Editing a nanobody against a MIP18 family-like protein

The target, a MIP18 family-like domain-containing protein from the Patescibacteria group: MMTKQQVWDKLRKVIDPELKINIVDLGLVYKVTVGKKIHILMTLTSPGCPLAGMFEALVKHALKQLPRIDVDRDVQIELTFDPPWTSDMMSEAAKAELGF

The starting nanobody, numbered sequentially rather than by an antibody scheme: QVQLVESGGGLVQAGGSLRLSCAASGRTPSIVAEGWFRQAPGKEREFVAAIFWSDGSTYYADSVKGRFTISRDNAKNTVYLQMNSLKPEDTAVYYCAALVIEIGGSGRPRAHLYWGQGTQVTVSS

Co-folded model of the target and the binder:
């Protein structure tokens, strides 16, 4: 059984290719629920981002490193823009890196 | 600097097949993943498929699962998209993309996304 912490640790390895910062520090991951499936509620910095499907692939690939996981069966990724992302959602380290 | 050149596009009848190729050249540091996107006229570019270098795992958009296969020839530094059971709605410009992650002088990883110029695929009924 996977823990939330193991999932969050893998998500920190996913780098946004445009902003160059991991998606957790950018505040793109709103919620992680670990139950029958791993449910990830996340957003993007812009609703029109053409990379949305690529982010699903990146997240699934990062979680594939967890033991005994079938990412296609066990992981559900839900994209939401409610609430919309804002730069205040970034960690202090990410804000410093981007000059906020 | 990674340069990506797509080839293999063309005109094909519905139900037919095409194989796209994406050759990578230039400075090719740590490519993490390669993939295909497509853009139909008047629509936004959308994800089609990706393959990861580390273990060869593949991921597909739902609209192409079971019909398209992405693969990689490491010796040729080339990624392929085998497209079977083509439908008119598959008509689009197909773009190859490569995700590169480098460790900079600070030790912090940096991601770069490189794009090819695109190849036209047209599926007629």
């Amino acid at each position: 059984m996977m823990t939330k912490q193991q999932v969050w640790d893998k998500l920190r390895k996913v780098i946004d290719p445009e902003l160059k910062i991991n998606i957790v520090d950018l505040g793109l991951v709103y919620k992680v629920t670990v139950g029958k499936k791993i449910h990830i509620l996340m957003t993007l910095t812009s609703p029109g981002c053409p990379l949305a499907g690529m982010f699903e692939a990146l997240v699934k690939h990062a979680l594939k490193q967890l033991p005994r996981i079938d990412v296609d069966r066990d992981v559900q990724i839900e994209l939401t823009f409610d609430p919309p992302w804002t730069s205040d959602m970034m960690s202090e380290a990410a804000k410093a890196e981007l000059g906020f | 600097q990674v340069q990506l050149v797509e080839s293999g596009g063309g005109l094909v009848q519905a139900g037919g097949s095409l194989r796209l190729s994406c050759a990578a050249s230039g400075r090719t540091p740590s490519i993490v993943a390669e993939g295909w996107f497509r853009q139909a006229p008047g629509k936004e570019r959308e994800f089609v498929a990706a393959i990861f270098w580390s273990d060869g795992s593949t991921y597909y958009a739902d609209s192409v699962k079971g019909r398209f296969t992405i693969s990689r020839d490491n010796a040729k530094n080339t990624v392929y998209l085998q497209m079977n059971s083509l439908k008119p709605e598959d008509t689009a410009v197909y773009y190859c993309a490569a995700l590169v992650i480098e460790i900079g002088g600070s030790g912090r990883p940096r991601a770069h996304l490189y794009w090819g110029q695109g190849t036209q695929v047209t599926v007629s009924s």

The site centred on a target helix bearing L51, M54, A57, L58, H61 and K64, beside a loop containing I15, P17 and K20. The nanobody's framework residues F37, F47 and W115 covered the L51/M54 end of that helix, and CDR2 lay along the stretch from A57 to K64. CDR3 reached the target's loop, L51, M54 and E97. The structures, and the effect of every edit on binding, came from computer prediction rather than measurement.

The first design was V32H/R110I, in CDR1 and CDR3, where neither original residue had a steady contact with the target. The pair was predicted to improve binding and was carried forward. H32 still made no steady contact and I110 only grazed target K20, so the contacts do not explain the gain or assign it to either edit.

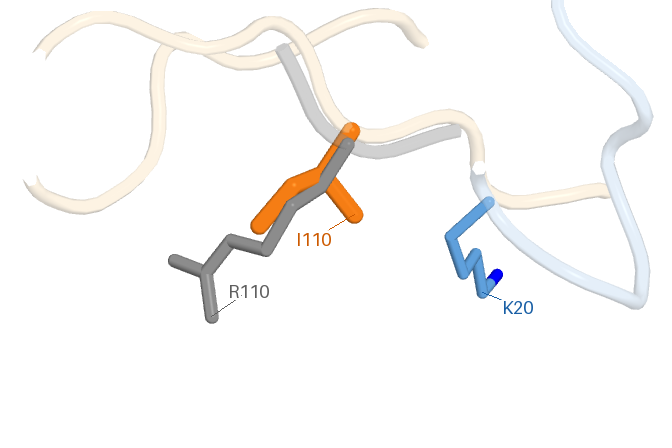
R110I beside target K20, with the old side chain gray, the new one orange and the target blue. Each close-up shows one of several predicted models, with close polar atoms joined by dashes; some don't hold up in repeat predictions, and the text doesn't count them.

Next came F52Y/H112S. F52 in CDR2 had packed against target A57, L58 and H61, while H112 in CDR3 had brushed target K20. Computed binding went down relative to the best design so far. Y52 kept only H61, S112 lightly touched target P17 and K20, and the nanobody's L99 lost target L58. The added hydroxyl may suit the nonpolar A57/L58 surface poorly, though H112S could have contributed.

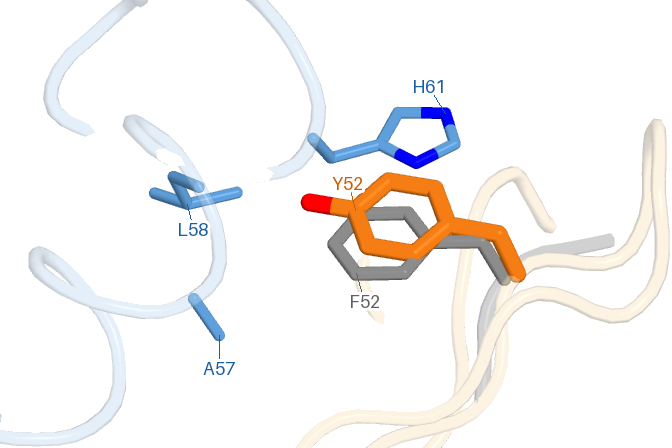
F52Y with target A57, L58 and H61.

F52G, on its own, removed the ring that lay on those three helix residues. It was predicted to be very harmful, and the nanobody could no longer be placed reliably. Glycine probably left the hydrophobic patch uncovered and may also have loosened CDR2.

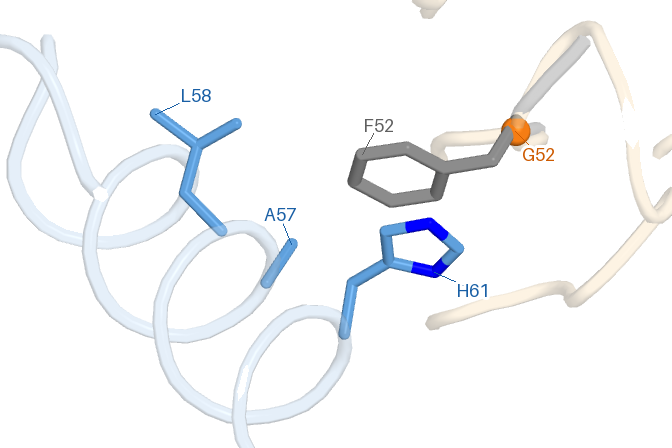
F52G laid onto the earlier pose, with target A57, L58 and H61.

H32F/F52I put a ring at a CDR1 position with no steady contact and a branched side chain in place of the ring on the helix. The combination was expected to hurt. I52 packed only on target H61, and F32 just reached target L58 and H61. Isoleucine is hydrophobic, but perhaps the wrong shape to cover the patch.

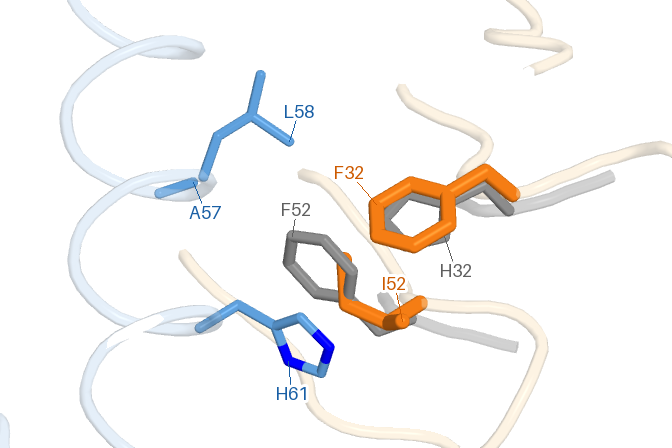
H32F/F52I near target A57, L58 and H61.

F52S/A111Y changed the same ring along with CDR3's A111, which had rested on target P17 and made a backbone hydrogen bond to target K20. Computed binding fell sharply, leaving no trustworthy model of the complex. Given the glycine result, losing the ring could have been enough, so little can be said about Y111.

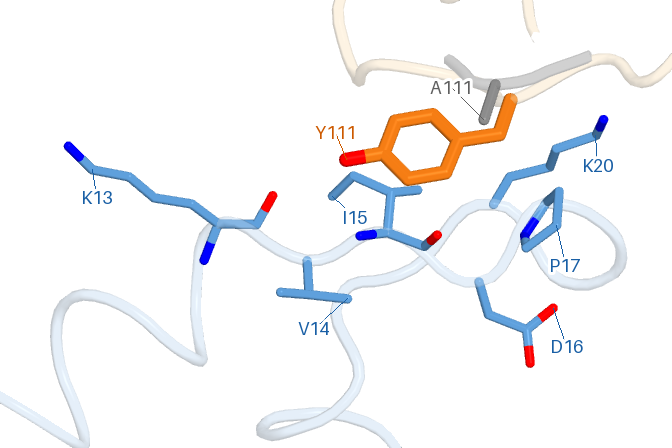
A111Y laid onto the earlier pose, near target I15, D16, P17 and K20.

P109K replaced a CDR3 proline that only skimmed target K20. It was predicted to be harmless but no improvement, and was not kept. K109 brushed target I15 and K20. The nanobody's R108 lost its hydrogen bond to the K20 backbone, apparently at little cost.

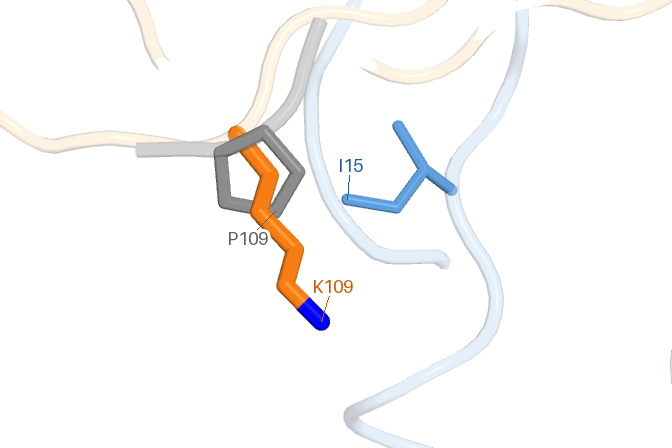
P109K beside target I15.

L99P altered a CDR3 leucine that bridged target P17 and L58. This edit was predicted to impair binding. P99 touched target P17 and M54 but not L58, and the nanobody's L113 came off M54. Proline probably lacked the reach to join loop and helix, and may have reshaped the base of CDR3.

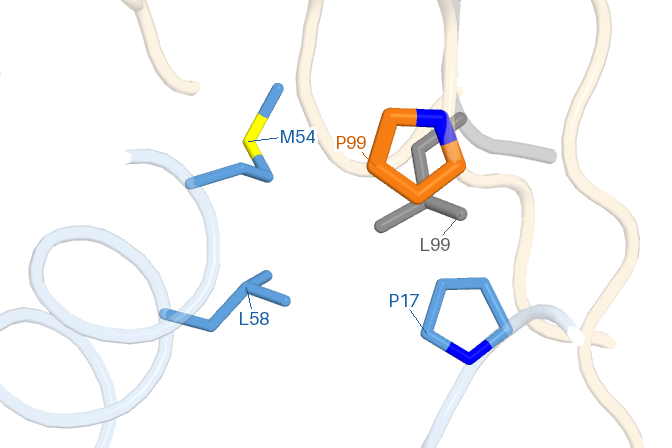
L99P with target P17, M54 and L58.

In S57P/L113V, the CDR2 serine had hydrogen-bonded to target H61 and packed on K64, and the CDR3 leucine had covered target L51 and M54. Together the edits were expected to hurt. P57 merely packed on H61, V113 made no steady contact, and the salt bridge from the nanobody's D55 to target K64 disappeared. A valine too short for the patch or a proline distorting CDR2 could each account for this.

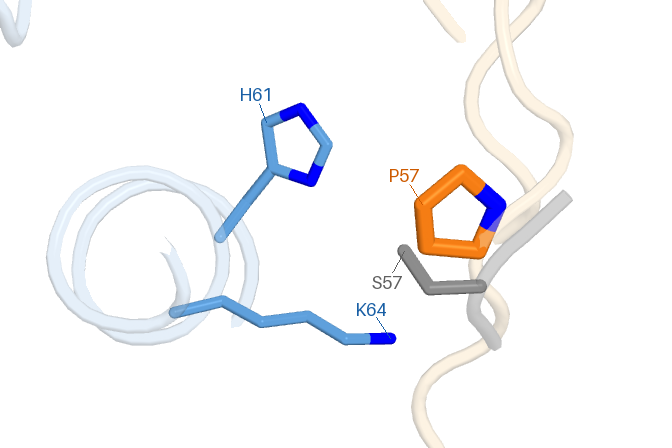
S57P with target H61 and K64.

S57G took away the same serine's hydroxyl, next to target H61 and K64. Computed binding hardly moved, and the serine stayed. G57 lost the hydrogen bond and only grazed K64, suggesting that the serine's contacts were worth little.

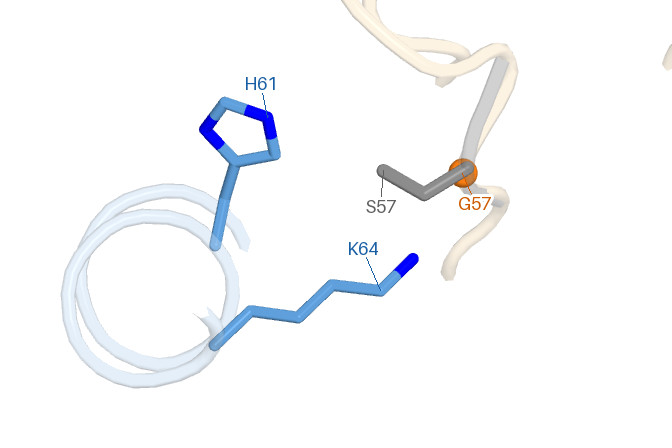
S57G with target H61 and K64.

F52G/H112D paired removal of the helix-packing ring with an acid where histidine had brushed target K20. It was predicted to impair binding severely and gave no dependable pose. Any attraction between aspartate and lysine did not make up for the missing ring.

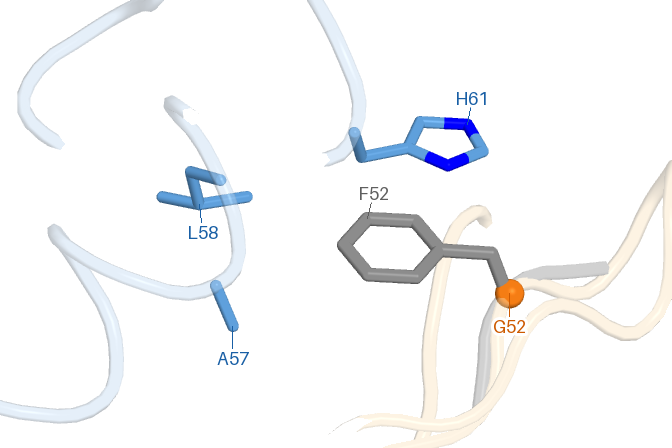
F52G laid onto the earlier pose, beside target A57, L58 and H61.

A50V/P109G edited two lightly engaged residues, A50 in CDR2 near target A57 and P109 near target K20. The predicted effect was neutral, and neither was adopted. V50 still only grazed A57 and G109 brushed target I15, as would fit two peripheral positions.

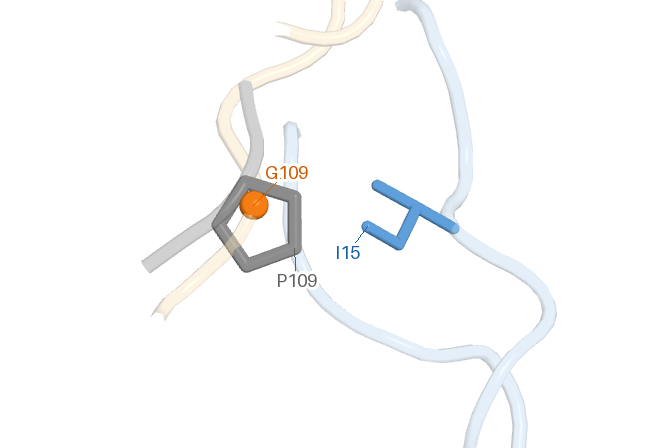
P109G beside target I15.

F52R/R108T put a charge in place of the ring on the helix and replaced the CDR3 arginine that formed a salt bridge with target E97 and bonded to the K20 backbone. Computed binding dropped steeply, and the pose became uncertain. Arginine is probably a poor partner for target A57 and L58, but the loss of R108 cannot be weighed separately.

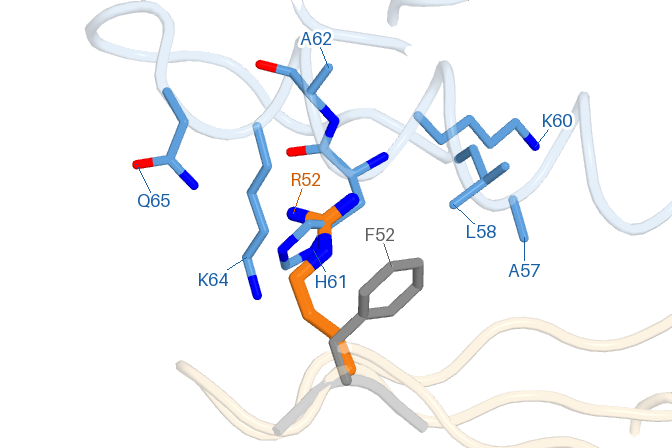
F52R laid onto the earlier pose, near target A57, L58, K60, H61 and K64.

F52M/Y59L exchanged two CDR2 aromatics, F52 on its usual patch and Y59 on target A57, K60 and H61. This was predicted to be very harmful. M52 nevertheless touched all three of the phenylalanine's partners, while L59 packed on target E56 and A57, giving up K60 and H61. Flexible aliphatic chains may reach this helix without fitting it as flat rings do, though either edit could dominate.

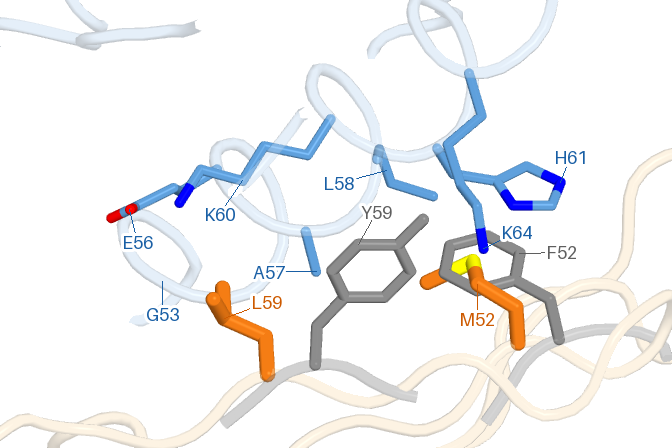
F52M/Y59L with target residues including E56, A57, L58, K60 and H61.

Y59N/L113F changed that tyrosine along with the leucine on target L51 and M54. Computed binding declined. N59 retained only target A57, and F113 lay on target P17 and L51 but not M54. Both a smaller footprint on the helix and an uncovered methionine are plausible causes.

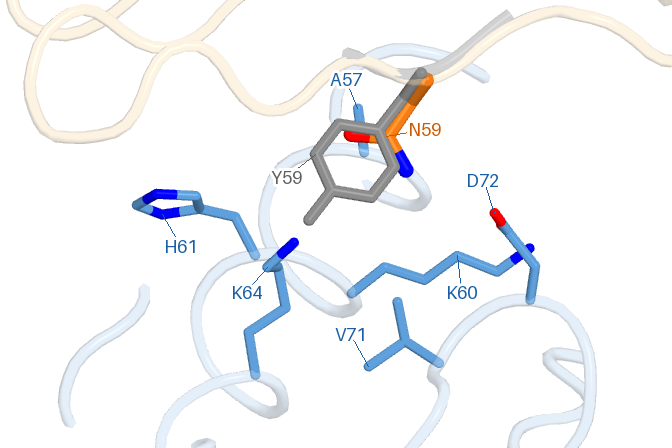
Y59N with target residues including A57, K60 and H61.

V100A/H112F involved a CDR3 valine with no steady contact and the histidine that brushed target K20. The pair was predicted to be helpful and became part of the best design so far. A100 made no steady contact and F112 still only grazed K20, but the nanobody's L113 now also packed on target P17. CDR3 may have settled more snugly against the loop, through either edit or both.

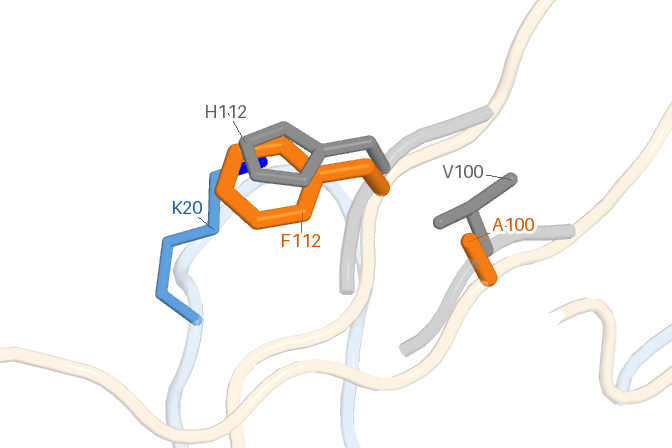
V100A/H112F with target K20.

P109E placed an acid where proline lightly touched target I15 and K20. Computed binding was essentially unchanged, so proline was retained. E109 grazed I15 and formed no salt bridge, while the nanobody's F112 packed more closely on K20. With lysine, glycine and glutamate all tolerated, this side chain seemed to matter little.

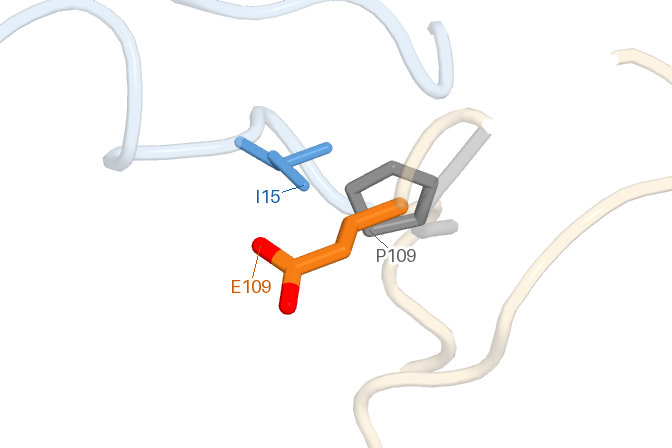
P109E beside target I15.

R108E/A111F reversed the charge facing target E97 and enlarged the alanine that sat on target I15 and P17. It was expected to hurt. E108 had no steady contact, and F111 kept I15 and the backbone hydrogen bond to target K20 but lost P17. Repulsion between the glutamates and crowding at the loop are both possible explanations.

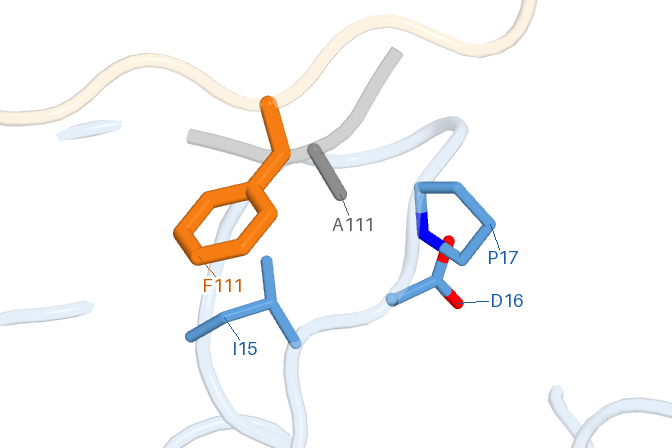
A111F with target I15, D16 and P17.

S57Y put a large aromatic where the serine hydrogen-bonded to target H61. It was predicted to improve binding and was kept. Y57 packed on target K60, H61, K64, V71 and D72, and hydrogen-bonded to D72. The neighbouring Y59 let go of target H61 but gained packing and a hydrogen bond with target E56. The ring probably filled space that serine and glycine had left empty, lying along the lysines' nonpolar stems.

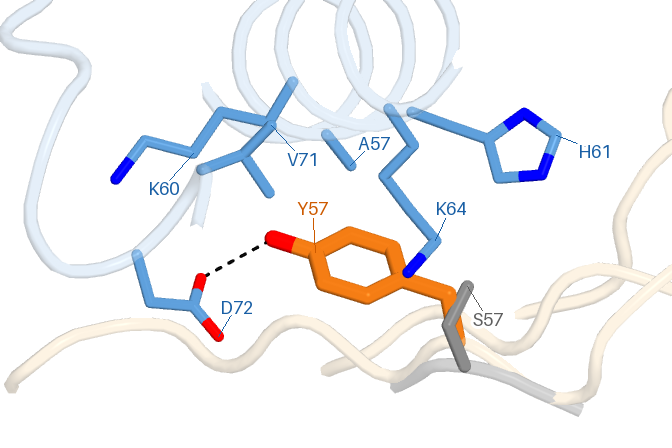
S57Y with target A57, K60, H61, K64, V71 and D72.

That design, V32H/S57Y/V100A/R110I/H112F, was the best overall, with a confidently modelled interface and far better predicted binding than the start.

Its sequence: QVQLVESGGGLVQAGGSLRLSCAASGRTPSIHAEGWFRQAPGKEREFVAAIFWSDGYTYYADSVKGRFTISRDNAKNTVYLQMNSLKPEDTAVYYCAALAIEIGGSGRPIAFLYWGQGTQVTVSS

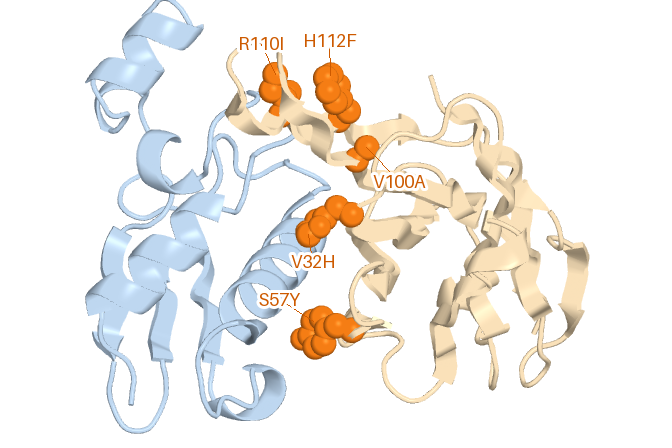
The final complex, with the target pale blue, the nanobody pale orange and the changed side chains as orange spheres.

For this target, the predictions favor a row of CDR2 aromatics along the helix: F52 on target A57, L58 and H61, Y57 reaching target V71 and D72, and Y59 on target E56, A57 and K60. Every design that replaced F52 fared worse, especially those with small or charged residues there. The nanobody's F37, F47 and W115, never varied, join L113 in covering target L51 and M54, while L99 spans target P17 and L58. At the loop and E97, the predictions lean toward a small A111 and a positive R108, with hydrophobic I110 and F112 beside target K20, although these positions, like 59 and 113, were changed only in pairs. Position 109 appears permissive. The things to avoid are losing the rings at 52 and 59, proline at 99 and, more tentatively, proline at 57, a shorter or bulkier residue at 113 and an acid facing target E97.